Designing a minibinder against the phosphatase SixA

The surface that this binder covered on SixA, a phosphohistidine phosphatase from an unclassified Kangiella, consisted of helical segments and neighbouring loops. It combined tyrosine, serine and aliphatic side chains with an arginine and several acidic residues. The binder was a three-helix protein of 68 residues. All structures and binding outcomes described here were predicted in silico, and none was measured.

Target sequence: MIIRIMRHGDAPLISGQRQLSDTGIAEAGAMAQWLSSRQSFQAMLVSPLLRAQQTANEIESVTKSQYIRLDENLLKPESDPRIATSYFEALEYSSILLVSHMPLVVNLLEAWLPGQGRYFPTAAVAELEISERGVKLLSFTSPANIDSSL

Starting binder: QEERERYRFRRFKRIVRAYFDIYEKPKSESSKTYRKYLKHVEKLLEKLFKKNPKFRELFLKLLKAAFF

The predicted pose of the binder on its target:
């Protein structure tokens, strides 16, 4: 099973609401191009918060593969990482993209890979493989290091 | 076949883990929030039990061991 954990793009307060900046849109677009070069996913699960929804919109505008987009309350910033990881592993998908927030993205990475939790730059993606042999970190990629992640 | 049986048992373990993690969440206000997730995991279990009746008996034994 392949799981990709993504933090939303840069999302300052704009007109009283956290939403993607021009930088956040550009970050999401860059990572969507990078995601297009990876093995495709069957589903994109997205936090219901605007900044995550806008990040997912940019991903859809760039990616050409077929997948299901679903809103997922377990991807809100304060969600329980133990329940979230167990639930996502129980789903019938072989590959998923999760669009979420700090601190949850750190807590998901730490829960799947103890000792590997780390700060996520905006739009950063942690790519994991879950198999009979355990969980492996395949890559940790951000807009700043796309070329070095290969 | 042996690979197919190992795959089904891995599915069973993953779904059972999700069931217990959600079920054992404190029964406070958040229990309503997780009810839909527990119901979905129960559907996944029933789908698996329909194809593999021995997993239903194993799940019932796990429930008894966890609570009695």
């Amino acid at each position: 099973m392949i799981i990709r954990i993504m933090r939303h793009g840069d999302a300052p307060l704009i007109s009283g609401q956290r939403q993607l900046s021009d930088t956040g849109i550009a970050e999401a677009g860059a990572m969507a191009q990078w995601l297009s070069s990876r093995q495709s996913f069957q589903a994109m699960l997205v936090s219901p918060l605007l900044r995550a929804q806008q990040t997912a919109n940019e991903i859809e505008s760039v990616t050409k593969s077929q997948y299901i987009r679903l809103d997922e309350n377990l991807l809100k910033p304060e969600s329980d990482p133990r329940i979230a990881t167990s639930y996502f592993e129980a789903l019938e998908y072989s590959s998923i993209l999760l669009v979420s927030h700090m601190p949850l993205v750190v807590n998901l990475l730490e829960a799947w890979l103890p000792g590997q939790g780390r700060y996520f730059p905006t739009a950063a993606v942690a790519e994991l493989e879950i198999s009979e042999r355990g969980v492996k970190l395949l890559s940790f990629t951000s807009p700043a290091n796309i070329d070095s992640s290969l | 076949q042996e690979e197919r049986e190992r795959y089904r048992f891995r599915r069973f373990k993953r779904i059972v883990r999700a069931y217990f993690d959600i079920y054992e969440k404190p029964k406070s206000e958040s229990s309503k929030t997780y009810r839909k997730y527990l119901k979905h995991v129960e559907k996944l279990l029933e789908k698996l039990f329909k194809k593999n009746p021995k997993f239903r008996e194993l799940f019932l034994k796990l429930l008894k061991a966890a609570f009695f």

In the starting model, the binder's first helix ran along target residues R82, S86, E89 and A90 and reached E132, while its second helix covered target L74, I83, Y87 and E92. Each candidate was made by mutating the running best, initially the starting binder, and was compared with it.

The first candidate, with Y34N, H40V and K61E, ranked lower than the start. Binder Y34 had rested on target I83 and binder H40 had hydrogen-bonded to target Y87, whereas K61 had no lasting contact. The candidate could not be placed reliably on the target, so a cost from losing those rings was only an inference.

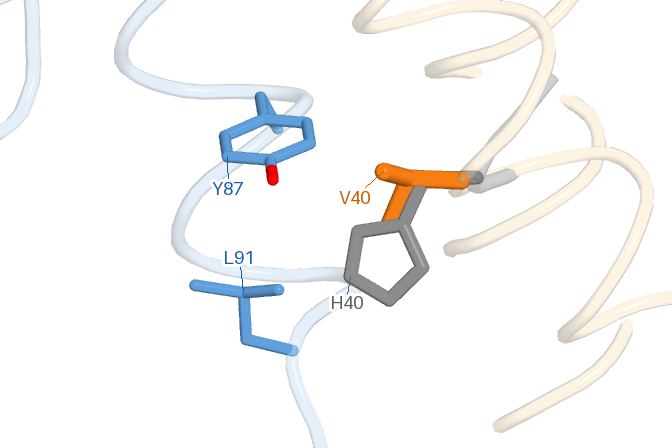
Binder mutation H40V beside target Y87 and L91, with the old side chain gray, the new one orange and target residues blue. In every panel, a dashed line is a polar contact in that particular model; the text follows the consensus of the predictions, so the two can differ.

A18S, V41Q and L44E scored far below the start. The original side chains had lain against target S86, Y87 and E92, respectively. No dependable binding mode emerged, plausibly because nonpolar contacts became polar and a negative charge was brought near target E92.

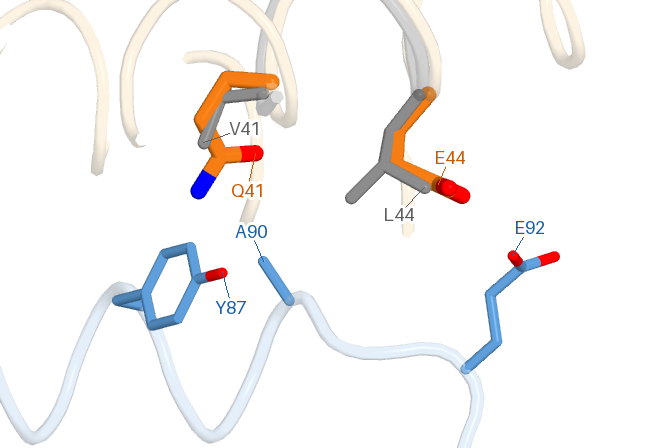
L44E and V41Q, laid onto the earlier design's pose, with target Y87, A90 and E92.

With R10Q, R14D and Y37E, the modelled interaction became much weaker. Binder R10 had formed a salt bridge with target E132, R14 had touched target E89, and Y37 had hydrogen-bonded to target E72. The new arrangement was uncertain, but removing arginines and adding acids opposite glutamates probably caused repulsion.

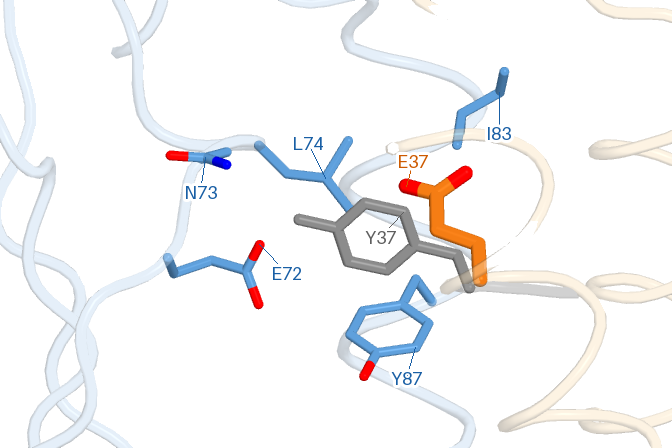
Y37E with target E72, N73, L74, I83 and Y87.

The combination of A18S, D21S and K25I was strongly disfavored by the calculation. It removed the charges that paired binder D21 with target R82 and binder K25 with target D80, and it altered the alanine against target S86. Without a trustworthy complex, these possible costs could not be separated.

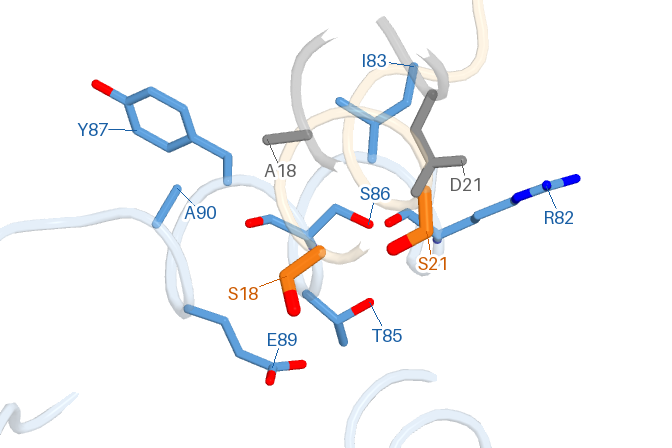
D21S and A18S, laid onto the earlier pose, near target R82, S86 and Y87.

R6K, A18G and K25V also underperformed by a wide margin, leaving the binder's placement unresolved. Binder R6 had only grazed target E132, so the other mutations seemed likelier causes. Glycine removed the methyl group against target S86 and tends to destabilize helices, while valine could not form a salt bridge with target D80.

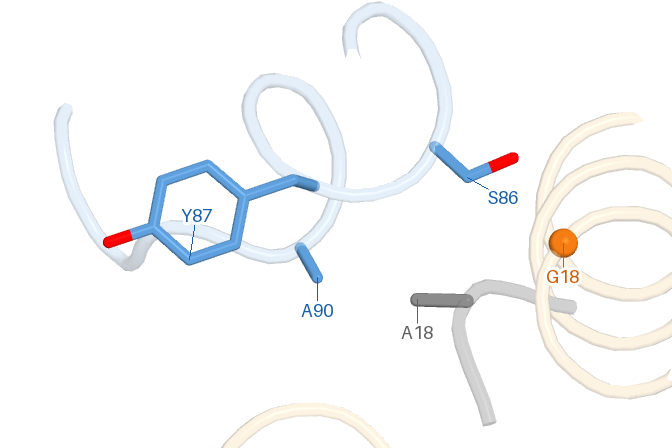
A18G with target S86, Y87 and A90.

A candidate carrying R14K, A18I and V41I ranked far lower. These positions had touched target E89, S86 and Y87, respectively, and their new contacts could not be established. Charge was conserved, so shape may have mattered, particularly the bulk of a branched isoleucine where alanine had sat.

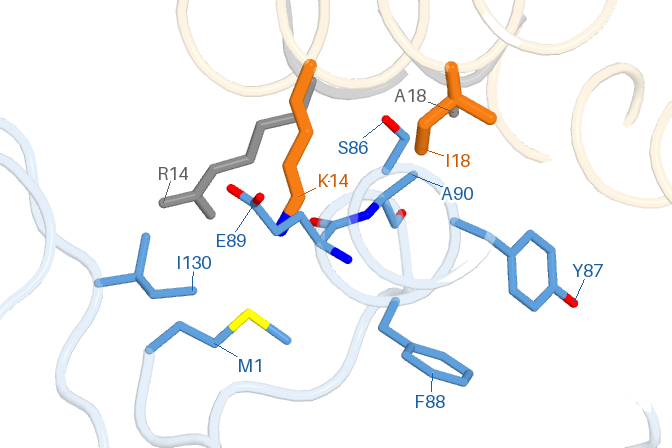
R14K and A18I, laid onto the earlier pose, near target S86, Y87, E89 and A90.

R17N, K25M and Y37R scored far below the start. Binder R17 and K25 had formed salt bridges with target E89 and D80, and the ring of Y37 had lain on target L74 and Y87. No clear complex formed in the model, perhaps because the mutations removed paired charges while placing a new one beside a hydrophobic patch.

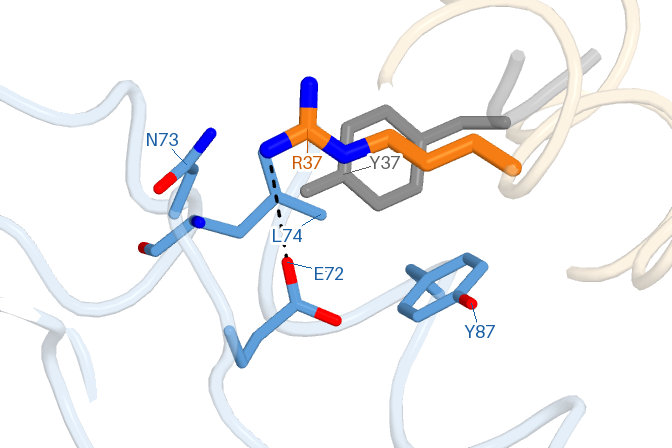
Y37R with target E72, N73, L74 and Y87.

The calculation heavily disfavored R6H, R10N and R11F. Besides the salt bridge from binder R10 to target E132, the start had hydrogen bonds from R11 to the backbone of target A90 and L91. A phenylalanine side chain cannot donate such bonds, which offered one explanation, although the new geometry was unreliable.

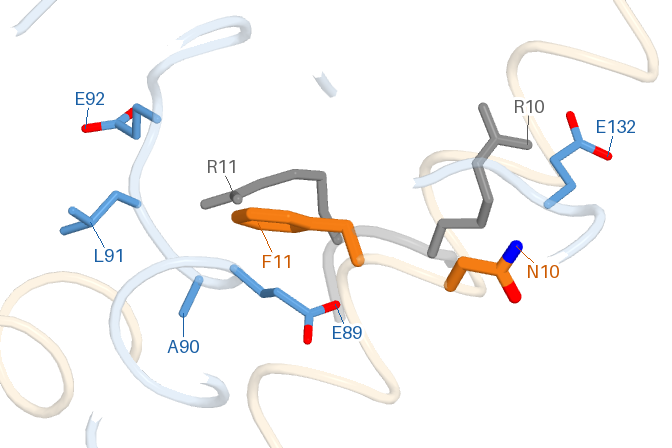
R11F and R10N, laid onto the earlier pose, near target A90, L91 and E132.

R10W, R17K and K47R outperformed the start in silico and were carried forward. Binder W10 gave up the salt bridge but spread across target I130, S131 and E132. K17 hydrogen-bonded to target S86 in place of pairing with E89, and R47 kept the bridge to target E92 while also lying against it. Elsewhere, binder R11 gained a hydrogen bond to the backbone of target E89, while R14 and K25 lost packing. The broad indole ring may have helped, but no candidate isolated it.

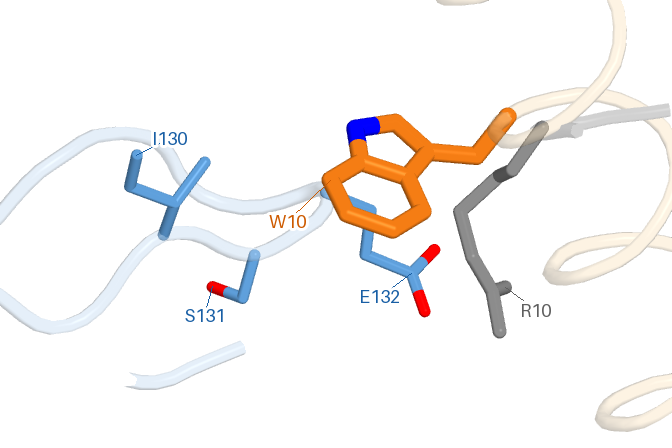
R10W with target I130, S131 and E132.

D21E, L44I and R47Y ranked far below this new running best. Binder E21, a methylene longer than aspartate, still hydrogen-bonded to target S86 but lost the salt bridge to target R82. I44 touched target E92, whereas Y47 made no persistent contact. The lost ion pairs were a likely cost, even though binder R11 picked up one with target E92.

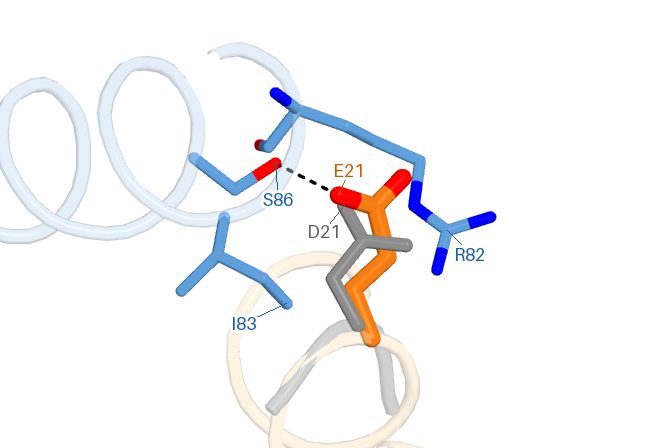
D21E with target R82, I83 and S86.

Y34F, Y37R and L44E made the modelled interaction much weaker, and no reliable structure resulted. Phenylalanine preserved the ring that had met target I83. Suspicion therefore fell more on the new charges, at a position facing target L74 and Y87 and at another facing target A90 and E92.

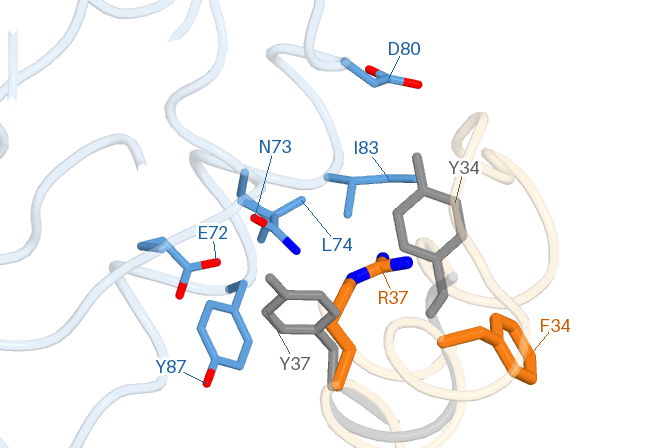
Y37R and Y34F, laid onto the earlier pose, near target E72, L74, I83 and Y87.

K25A, H40T and L44I scored above the running best, and this candidate replaced it. Binder K25 by then only brushed the target, so alanine probably sacrificed little. T40 stayed against target Y87 without the histidine's hydrogen bond, and I44 met target L91 and E92 where leucine had met A90 and E92. Binder I22 also reached target Y87, while D21 lost some contact with target R82. Since L44I had also appeared in a much poorer candidate, its own contribution remained unclear.

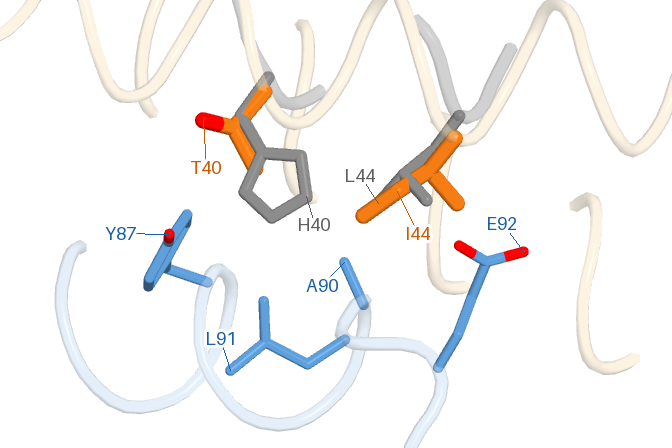
L44I and H40T with target Y87, A90, L91 and E92.

R11M, R14A and R47A underperformed severely in silico. Binder R11 had hydrogen-bonded to the backbone of target E89, A90 and L91, while R14 and R47 had paired with target E89 and E92. The binder no longer settled convincingly, suggesting that these arginines collectively anchored it to the acidic stretch.

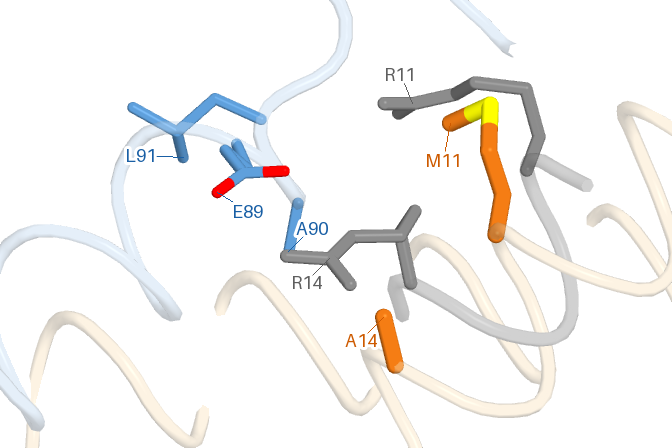
R11M and R14A, laid onto the earlier pose, with target E89, A90 and L91.

W10M, A18S and I44T ranked far lower. Binder M10 touched the same residues as tryptophan, and S18 and T44 added hydrogen bonds to the backbone of target S86 and A90. However, binder R11 lost its bond to target A90, and K17 lost its bond to target S86. Burying a hydroxyl costs its interactions with water, so the new bonds may have offered little compensation.

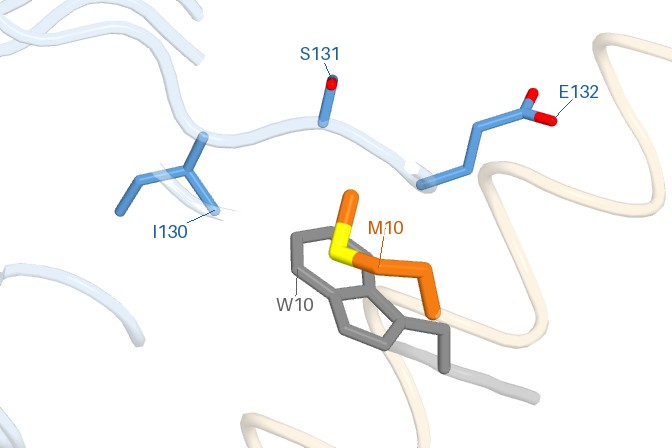
W10M with target I130, S131 and E132.

V16A, E24K and Y37A were favored by the calculation and kept. Binder A37 retained contact with target Y87 but gave up E72 and L74. Meanwhile, binder T33 gained contact with target N73 and L74, and Y34 with target L74, as though removing the large ring let the second helix settle closer. Positions 16 and 24 had no stable contacts, though the added positive charge might have suited the acidic surface.

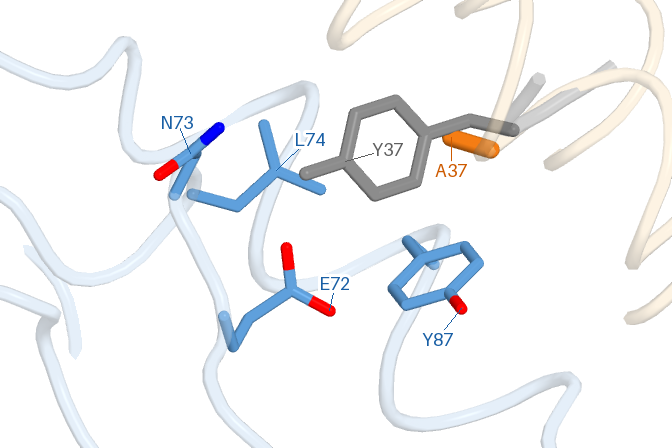
Y37A with target E72, N73, L74 and Y87.

With Y23R, S30E and L63V, the modelled interaction grew stronger, and the candidate became the running best. None of these binder positions engaged the target consistently before or after, so the contacts did not explain the gain.

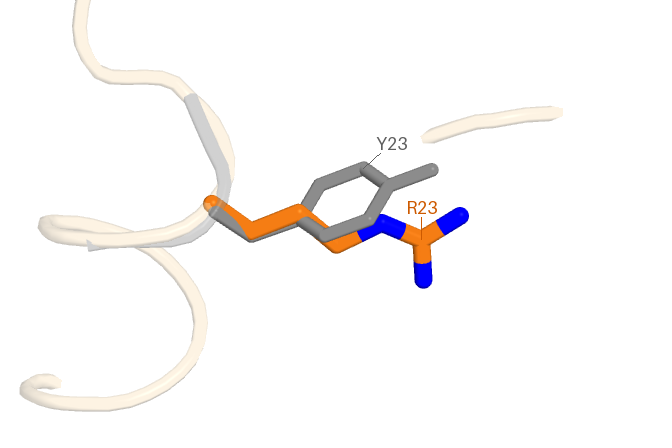
Y23R, with no target residue close enough to be drawn.

Y7W, K17H and R47E scored below the running best. Binder W7, like the tyrosine, only skimmed target E132. H17 lost the hydrogen bond to target S86, and E47 lost the salt bridge to target E92, which it would be expected to repel. A new bridge from binder R11 to target E92 apparently did not make up the difference.

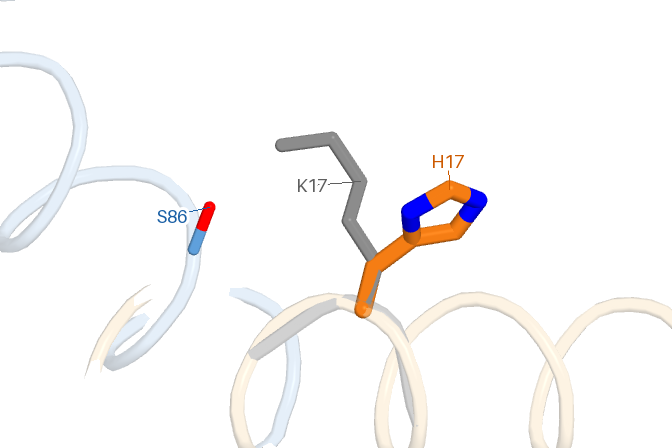
K17H with target S86.

F20I, K32P and F68L ranked about level with the running best and were not kept. None of these positions held a contact with the target. Binder A25 gained contact with target I83, while D21 lost its salt bridge to target R82 and I22 left target Y87, suggesting that neither lost contact was indispensable.

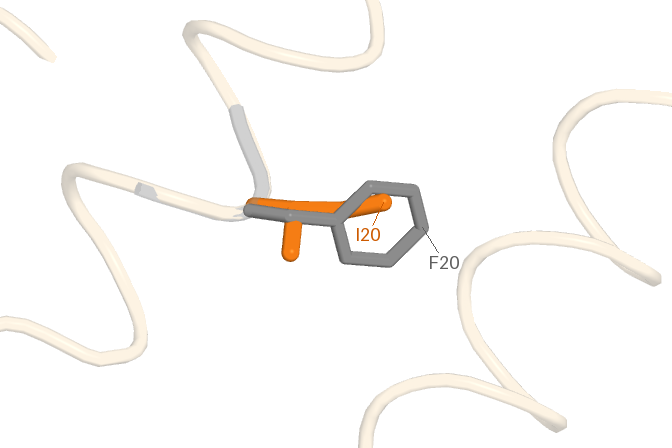
F20I, with no target residue close enough to be drawn.

The best design overall was the candidate that added Y23R, S30E and L63V to the earlier R10W, R17K, K47R, K25A, H40T, L44I, V16A, E24K and Y37A. It ranked far above the start, with a confidently predicted interface.

Final binder: QEERERYRFWRFKRIAKAYFDIRKAPKSEESKTYRKALKTVEKILERLFKKNPKFRELFLKLVKAAFF

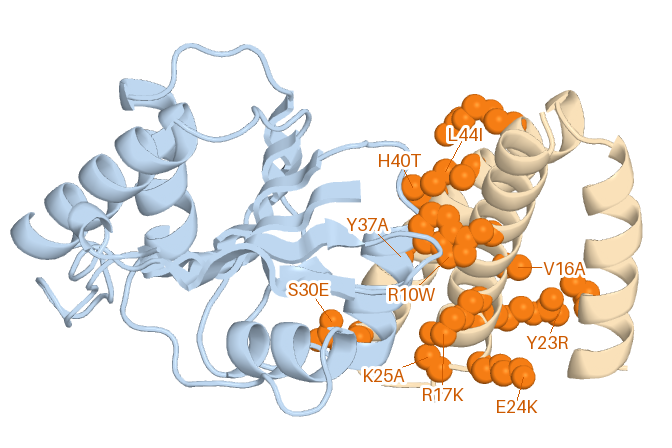
The final complex, with the target pale blue, the binder pale orange and side chains that differ from the start as orange spheres.

Because mutations always came in groups, preferences at single positions remained inferences. On the first helix, the predictions favored tryptophan at binder position 10 across target I130 to E132, arginine at 11 to bond with the target backbone from E89 to L91, and arginine at 14 opposite target E89. Around target S86 and R82, they favored lysine at 17, a small alanine at 18 and aspartate at 21.

On the second helix, they favored an aromatic ring at binder position 34 against target L74 and I83, and compact side chains at 37, 40 and 41 around target Y87. An aliphatic residue at 44 and a positive charge at 47 suited the region around target E92. The calculation disfavored candidates that stripped away the anchoring arginines, placed acids opposite the target's glutamates, put a charge at 37, made 41 or 44 polar, or replaced the alanine at 18.